The target is an NYN domain-containing protein from Actinomycetota, and the sequence used may be just one domain of it.

Target sequence: MASVLVDGENVRRSLWPNIGRDELEQRAGAWGRDRGHDVVVVWEGAETADDVIARRVTELPPPLWVVTSDRELRERVADGVERIVGGGSFARELP

Starting binder, a nanobody (VHH): EVQLVESGGGLVEAGGSLRLSCVASGLTNSIDAMAWFRQVPGQEREFVSHIYWVFGRTYYADSVKGRFTISRDNAKNAMYLQMNELKPDDTAVYYCAAKEDAGDYDTDEGYYDFWGQGTQVTVSS

The two are predicted to dock like this:
Amino acid sequence: MASVLVDGENVRRSLWPNIGRDELEQRAGAWGRDRGHDVVVVWEGAETADDVIARRVTELPPPLWVVTSDRELRERVADGVERIVGGGSFARELP
Amino acid sequence: EVQLVESGGGLVEAGGSLRLSCVASGLTNSIDAMAWFRQVPGQEREFVSHIYWVFGRTYYADSVKGRFTISRDNAKNAMYLQMNELKPDDTAVYYCAAKEDAGDYDTDEGYYDFWGQGTQVTVSS
Repeated sequence: MASVLVDGENVRRSLWPNIGRDELEQRAGAWGRDRGHDVVVVWEGAETADDVIARRVTELPPPLWVVTSDRELRERVADGVERIVGGGSFARELP
Repeated sequence: EVQLVESGGGLVEAGGSLRLSCVASGLTNSIDAMAWFRQVPGQEREFVSHIYWVFGRTYYADSVKGRFTISRDNAKNAMYLQMNELKPDDTAVYYCAAKEDAGDYDTDEGYYDFWGQGTQVTVSS
């Protein structure tokens, strides 16, 4: 059981054609329910998705996964998470 | 930094089996995919098989389909290659490779970020 933080805009744009926002939420959520993970797709808002994810990694109980291909975000969270998953790998392999 | 160490190579008669292992160590939490390549001296490295780490989808070179099986054990940070029905043409040094932030898999060795030292497989006729 992991908390999985998905960098929404980054991940949906990792494949061509891009995945729609609703599609990513549906497929990632279904995957999480099926595998016993707590999946949160983070979108841009008052804060950037990167800033939200980096903060949540310090707040949530482990184990934590972050899904992103953003190199700076991957570096920011590397020490705080059990796994960092690439956006393209994640998006392609969702059921 | 990621380090990859292969093991399990050796001498086997044609028709026999071997199981190769590759253990990853270091900063392994960002590995998205791993692969096996092989090389005969004087030739380029040849793609053998690829596995995506989280979801487990696999791909194989045509020359090994049905005979080789790639697998992984996430808890041990290990990847395996079960090699059955070995042929003299399978003789090579087998290399483990890994990719961070993987997209579409690729059979080009330049796609992969980290490499092991290789393990020799020799198949006698």

Numbering is sequential along each chain rather than by antibody convention. The target's site included a hydrophobic patch (Trp31, Trp65, Val85, Phe90), a strand from Arg83 to Val85, and polar residues including Ser69, Arg74, Ser89, Arg92 and Glu93. Of the nanobody's three binding loops, CDR1 lay along the strand, CDR2 covered the patch, and CDR3 reached the target's Ser69, Ser89 and Arg92.

All structures and outcomes here were computed, and none was measured experimentally. Every change was made in the binder.

## Trial 1

Ser30Asn + Phe55Val was strongly disfavored by the calculation, and the starting design stayed. Binder Ser30 had made a backbone hydrogen bond to target Arg74, while Phe55 had rested against the target's Trp31, Phe90 and Glu93. The variant could not be placed reliably, leaving no new contacts to interpret. Either change could have been responsible.

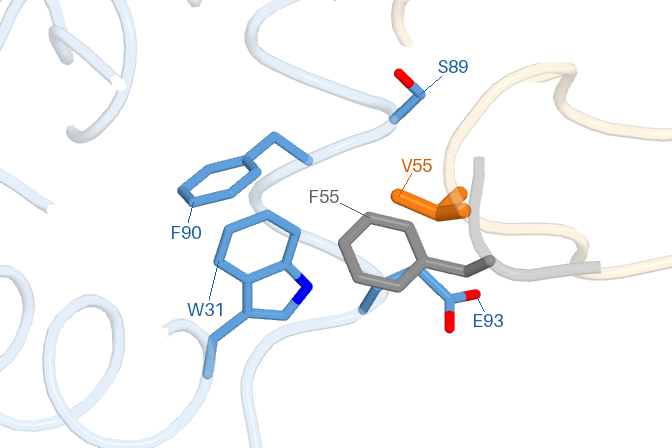
Phe55Val near target Trp31, Phe90 and Glu93, with the old side chain gray, the new one orange and target residues blue. Throughout, dashed lines are the polar contacts of just the one model drawn; the description keeps to bonds found in a majority of the models.

## Trial 2

Tyr52Phe + Asp101Asn left the modelled interaction about the same and was not kept. Without its hydroxyl, the binder's ring at 52 shifted from target Glu93 to Ser89. Binder Asn101 preserved aspartate's contacts with target Ser69 and Arg74 and added a hydrogen bond to Ser69's backbone, suggesting that a negative charge was not essential here.

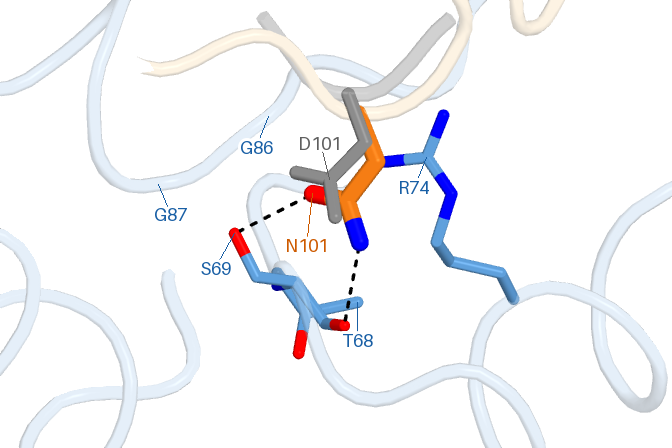
Asp101Asn beside target Ser69 and Arg74.

## Trial 3

The calculation favored Ser30Thr + Arg57Ser + Gly103Ser, which became the best design so far. Binder Thr30, with its extra methyl group, packed against target Ile84, where serine had bonded to Arg74. Binder Ser57 replaced a salt bridge to target Glu93 with a hydrogen bond, and position 103 went from grazing target Arg92 to a backbone hydrogen bond with it. No single change can be credited.

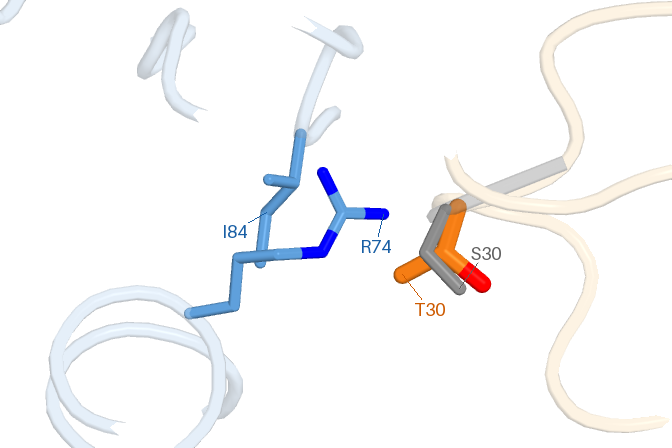
Ser30Thr with target Arg74 and Ile84.

## Trial 4

With Val54Leu + Phe55Gly, the modelled interaction got stronger, and both changes were carried forward. Binder Val54 had touched target Trp65 and Val85; the longer leucine reached Trp65, Phe90 and Glu93, taking over part of the surface vacated by the binder's Phe55.

Glycine's flexibility may have let the loop resettle. Binder Trp53 now met target Trp65, and binder Thr28 and Asn29 gained backbone hydrogen bonds to target Arg83, although some contacts with the target's Ser89, Arg92 and Glu93 were lost.

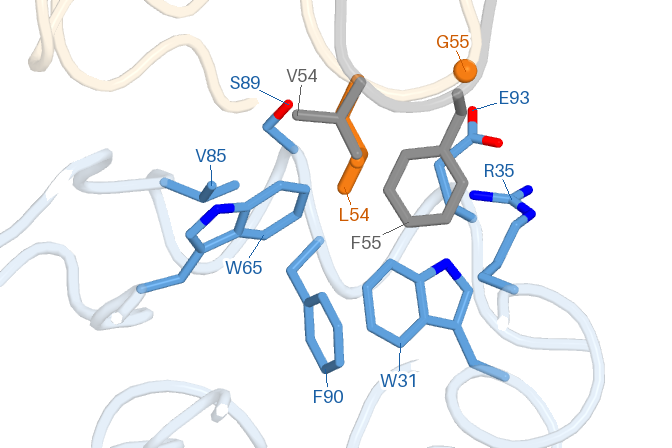
Val54Leu + Phe55Gly among target Trp31, Trp65, Val85, Phe90 and Glu93.

## Trial 5

Tyr52Trp + Tyr105Pro made no appreciable difference to the calculation and was set aside. The binder's larger Trp52 touched target Ser89 as well as Arg92, which tyrosine already reached. Binder position 105 had no lasting target contact before or after.

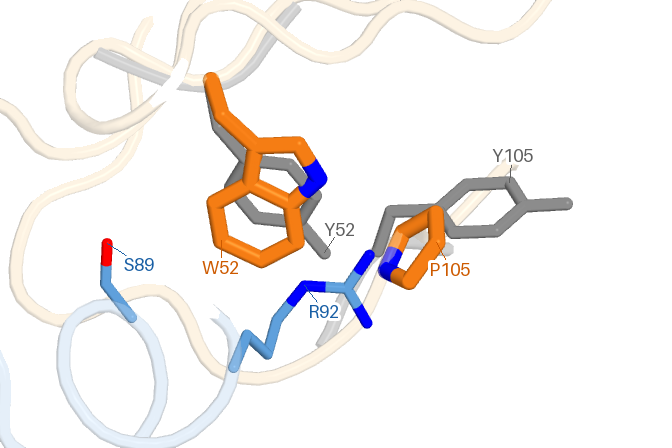
Tyr52Trp + Tyr105Pro, shown with target Ser89 and Arg92.

## Trial 6

Ile31His + Asp101Glu made the modelled interaction much weaker and was dropped. Binder Ile31 had bonded through its backbone to target Arg83, and binder Asp101 had hydrogen-bonded to target Ser69. No trustworthy arrangement emerged. Histidine may have disturbed CDR1, or glutamate may have been too long to preserve the serine contact.

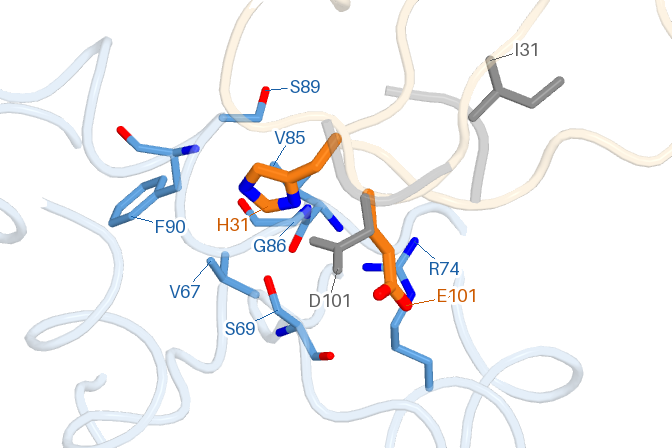
Ile31His + Asp101Glu laid onto the earlier design's pose, near target Ser69, Arg74 and Val85.

## Trial 7

The calculation heavily disfavored Ile31Met + Tyr52Arg + Asp104Ser, so the best design so far stood. Binder Tyr52 had leaned on target Arg92, which binder Asp104 only brushed. Adding a positive charge and removing a negative one near that arginine could cause repulsion, but the variant's placement was uncertain, and replacing binder Ile31 beside target Arg83 may also have mattered.

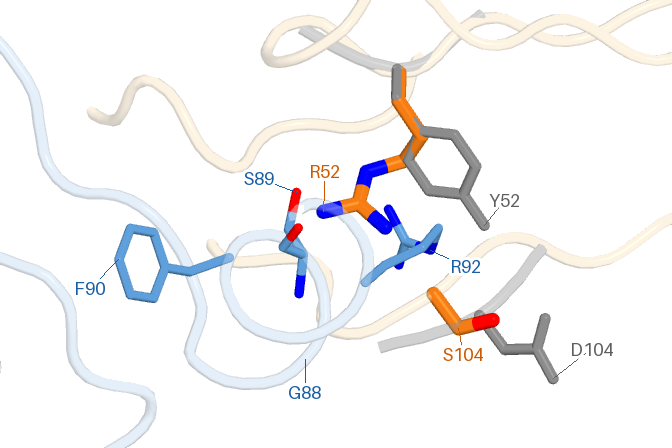
Tyr52Arg + Asp104Ser laid onto the earlier design's pose, near target Ser89 and Arg92.

## Trial 8

Ala33Leu + Tyr52Trp strengthened the modelled interaction and became the best design so far. Binder Trp52 again spanned target Ser89 and Arg92, and binder Asp101 regained packing against target Arg74. Like alanine before it, binder Leu33 made no persistent target contact. The contacts do not settle why this differed from trial 5: leucine may have helped shape the loops, or the earlier proline may have cancelled a benefit from tryptophan.

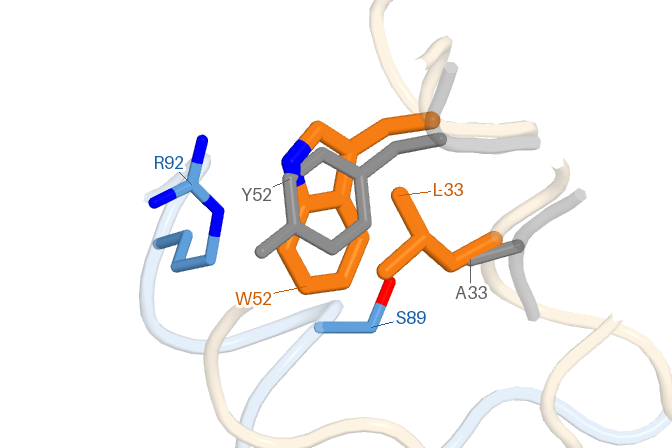
Ala33Leu + Tyr52Trp, shown with target Ser89 and Arg92.

## Trial 9

Thr30Val + Ile31Leu + Asp101Ser was strongly disfavored by the calculation and discarded. Binder Val30 still touched target Ile84 but lost the backbone bond to Arg74, while binder Leu31 kept its bond to target Arg83. Binder Ser101 hydrogen-bonded to target Ser69 and Arg74, and binder Glu100 even gained a salt bridge to that arginine. These contacts do not explain so large a decline.

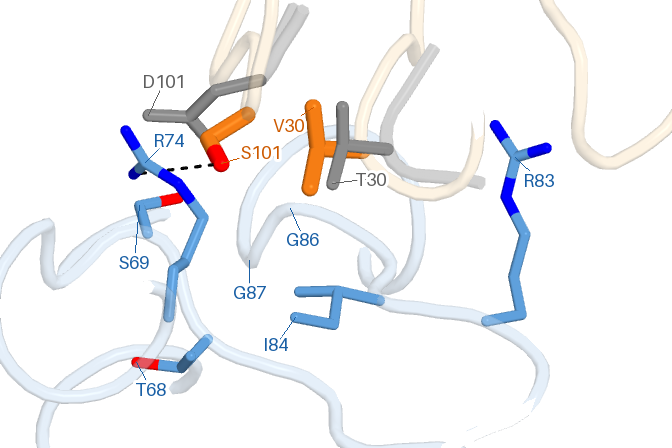
Thr30Val + Asp101Ser with target Ser69, Arg74 and Ile84.

## Trial 10

The modelled interaction got weaker with Thr30Ser + Leu54Val, and neither reversal was kept. Binder Ser30 lost the packing against target Ile84. Binder Val54 touched target Val85 and Glu93 but missed Trp31, Trp65 and Phe90, all of which leucine had by then reached. Both smaller side chains probably buried less hydrophobic surface, a loss that a new salt bridge from binder Asp101 to target Arg74 did not offset.

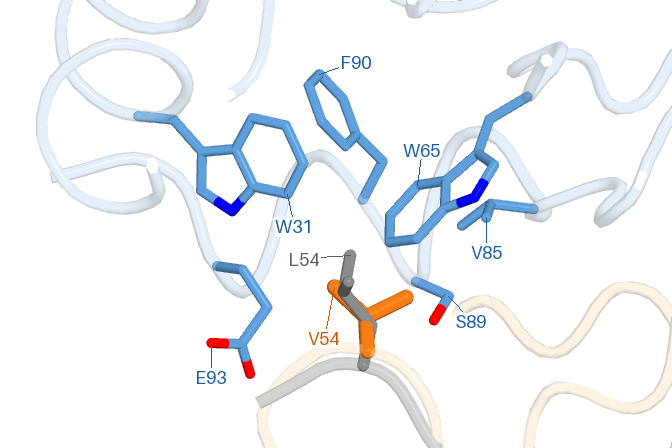
Leu54Val among target Trp31, Trp65, Val85 and Phe90.

## Trial 11

Trp52Lys + Ser57Met was disfavored by the calculation and left behind. Binder Lys52 traded packing against target Ser89 and Arg92 for a salt bridge with Glu93, while binder position 57 lost its faint contacts. Binder Ser103 and Asp104 engaged target Arg92, but binder Leu54 slipped off target Trp31. The new polar contacts apparently could not replace the lost packing.

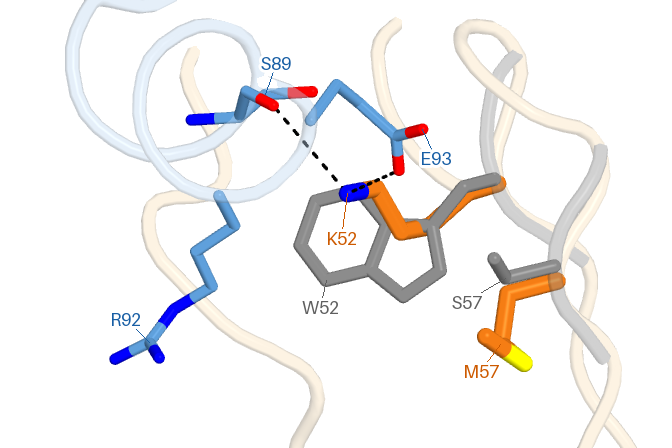
Trp52Lys + Ser57Met beside target Ser89, Arg92 and Glu93.

## Trial 12

Leu54Asn + Asp101Asn greatly weakened the modelled interaction and was rejected. The calculation found no dependable placement. Because binder Asn101 had been tolerated beside target Ser69 in trial 2, suspicion falls on Asn54, a polar amide where leucine had covered the target's aromatic rings.

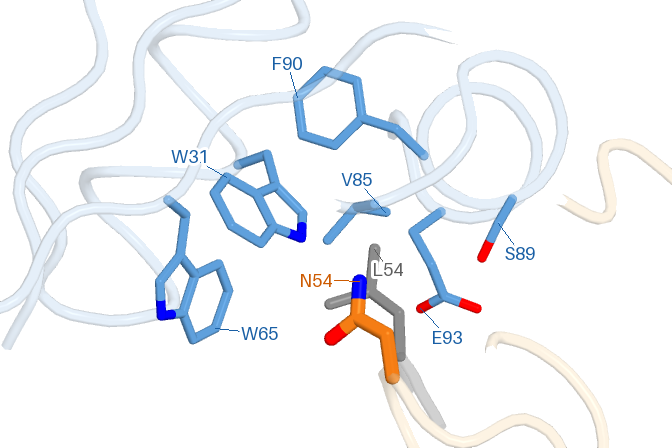
Leu54Asn laid onto the earlier design's pose, among target Trp31, Trp65 and Phe90.

## Trial 13

The calculation disfavored Leu54Ile + Ser57Leu, leaving the best design so far in place. Binder Ile54 added target Val85 and Ser89 to its contacts but lost Trp65, and binder Leu57 only skimmed target Glu93. Isoleucine branches closer to the backbone than leucine, so shape may matter here as well as hydrophobicity.

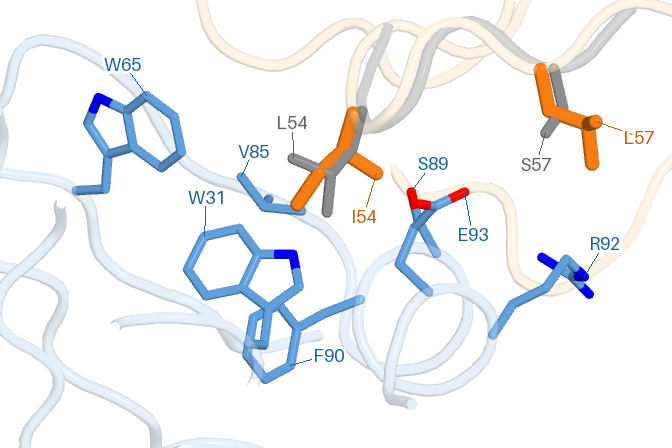
Leu54Ile + Ser57Leu with target Trp65, Val85, Ser89 and Glu93.

## Trial 14

With Leu54Asn + Asp101Ser, the modelled interaction became far weaker, and the pair was dropped. The changes replaced the binder side chains facing the target's aromatic patch and Ser69, and no credible complex resulted. Each had already appeared in a strongly disfavored variant, so either could have contributed.

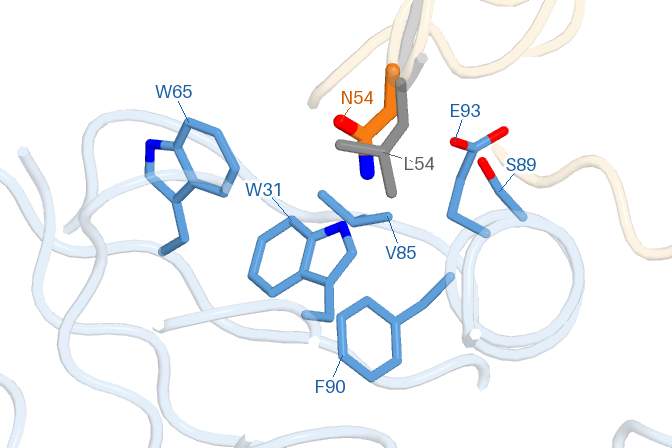
Leu54Asn overlaid on the earlier design's pose, with target Trp31, Trp65 and Phe90.

## Trial 15

Leu54Met + Ser57Asn weakened the modelled interaction and was not retained. Binder Met54 touched target Trp31, Val85 and Glu93 but gave up Trp65 and Phe90. Binder Asn57 gained a hydrogen bond to target Glu93, and binder Asp104 a salt bridge to target Arg92. Again, polar gains seemed not to repay lost aromatic packing.

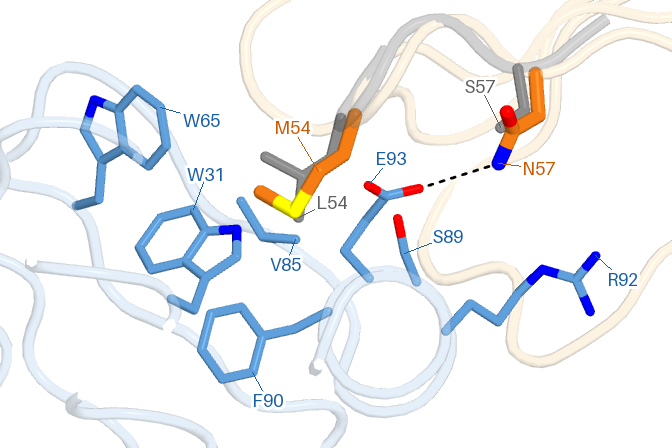
Leu54Met + Ser57Asn near target Trp31, Trp65, Phe90 and Glu93.

## Trial 16

Asn29Met + Asp32Met was sharply disfavored by the calculation and discarded. Binder Asn29 had hydrogen-bonded with target Val81, Arg83 and Ile84, and binder Asp32 with the backbone of target Gly86. Methionine cannot reproduce the hydrogen bonds of these short polar side chains, which may be why the variant could not be positioned with confidence.

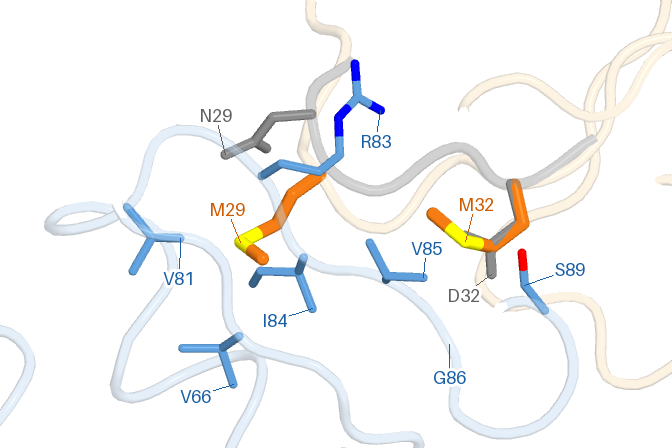
Asn29Met + Asp32Met laid onto the earlier design's pose, along target Val81, Arg83, Ile84 and Gly86.

## Trial 17

Thr30Asp + Leu54Lys left the modelled interaction much weaker, and the best design so far was unchanged. Binder Thr30 had rested on target Ile84, and binder Leu54 on the aromatic patch. The new contacts could not be established, but burying charges against such nonpolar surfaces is usually costly and is a plausible cause.

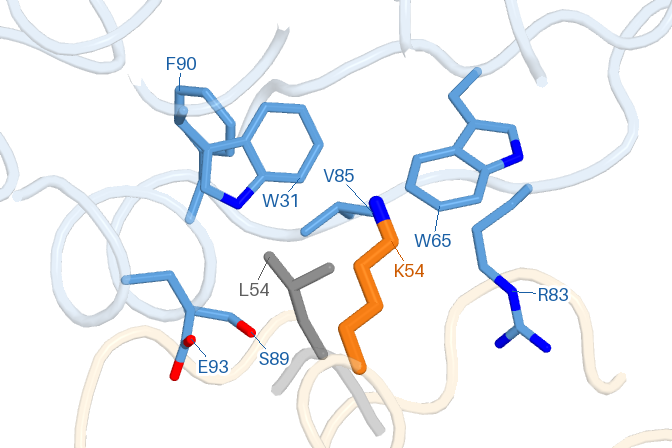
Leu54Lys laid onto the earlier design's pose, among target Trp31, Trp65 and Phe90.

## What the predictions favor

The overall best design came from trial 8, and its modelled interaction was far stronger than that of the start, with a confidently predicted interface. It carried Ser30Thr + Ala33Leu + Tyr52Trp + Val54Leu + Phe55Gly + Arg57Ser + Gly103Ser.

Final sequence: EVQLVESGGGLVEAGGSLRLSCVASGLTNTIDLMAWFRQVPGQEREFVSHIWWLGGSTYYADSVKGRFTISRDNAKNAMYLQMNELKPDDTAVYYCAAKEDASDYDTDEGYYDFWGQGTQVTVSS

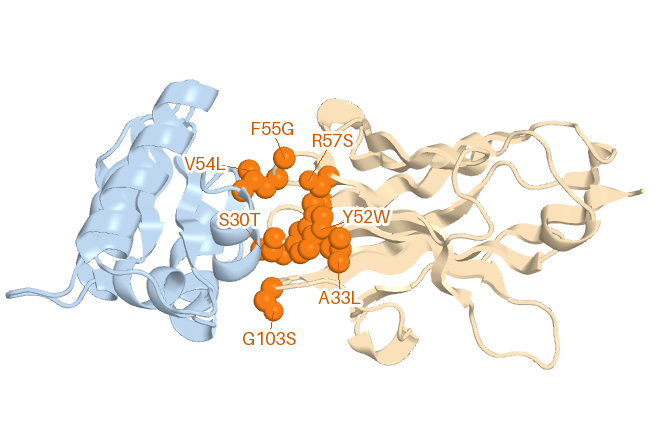
The whole final complex, with the target pale blue, the binder pale orange and side chains that differ from the start as orange spheres.

Because changes always came in groups, the preferences at individual positions remain inferences. In CDR2, the predictions favor leucine at 54, next to glycine at 55, to cover the target's Trp31, Trp65 and Phe90. They also favor an aromatic residue at binder position 52 against target Ser89 and Arg92, with the binder's unchanged Trp53 lying on target Trp65 and Arg83.

In CDR1, the favored pattern keeps short polar side chains at 29 and 32 for bonding to the target's backbone, threonine at 30 against target Ile84, and isoleucine at 31. In CDR3, it keeps aspartate, or possibly asparagine, at 101 beside target Ser69 and Arg74, with binder Ala102 bonded backbone to backbone with target Ser89.

The predictions argue against polar or charged residues at binder position 54, positive charges at 52, and long nonpolar replacements at 29 and 32. Even other hydrophobic residues at 54 appeared only in less favored designs, and extra salt bridges did not make up for poorer coverage of the target's aromatic patch.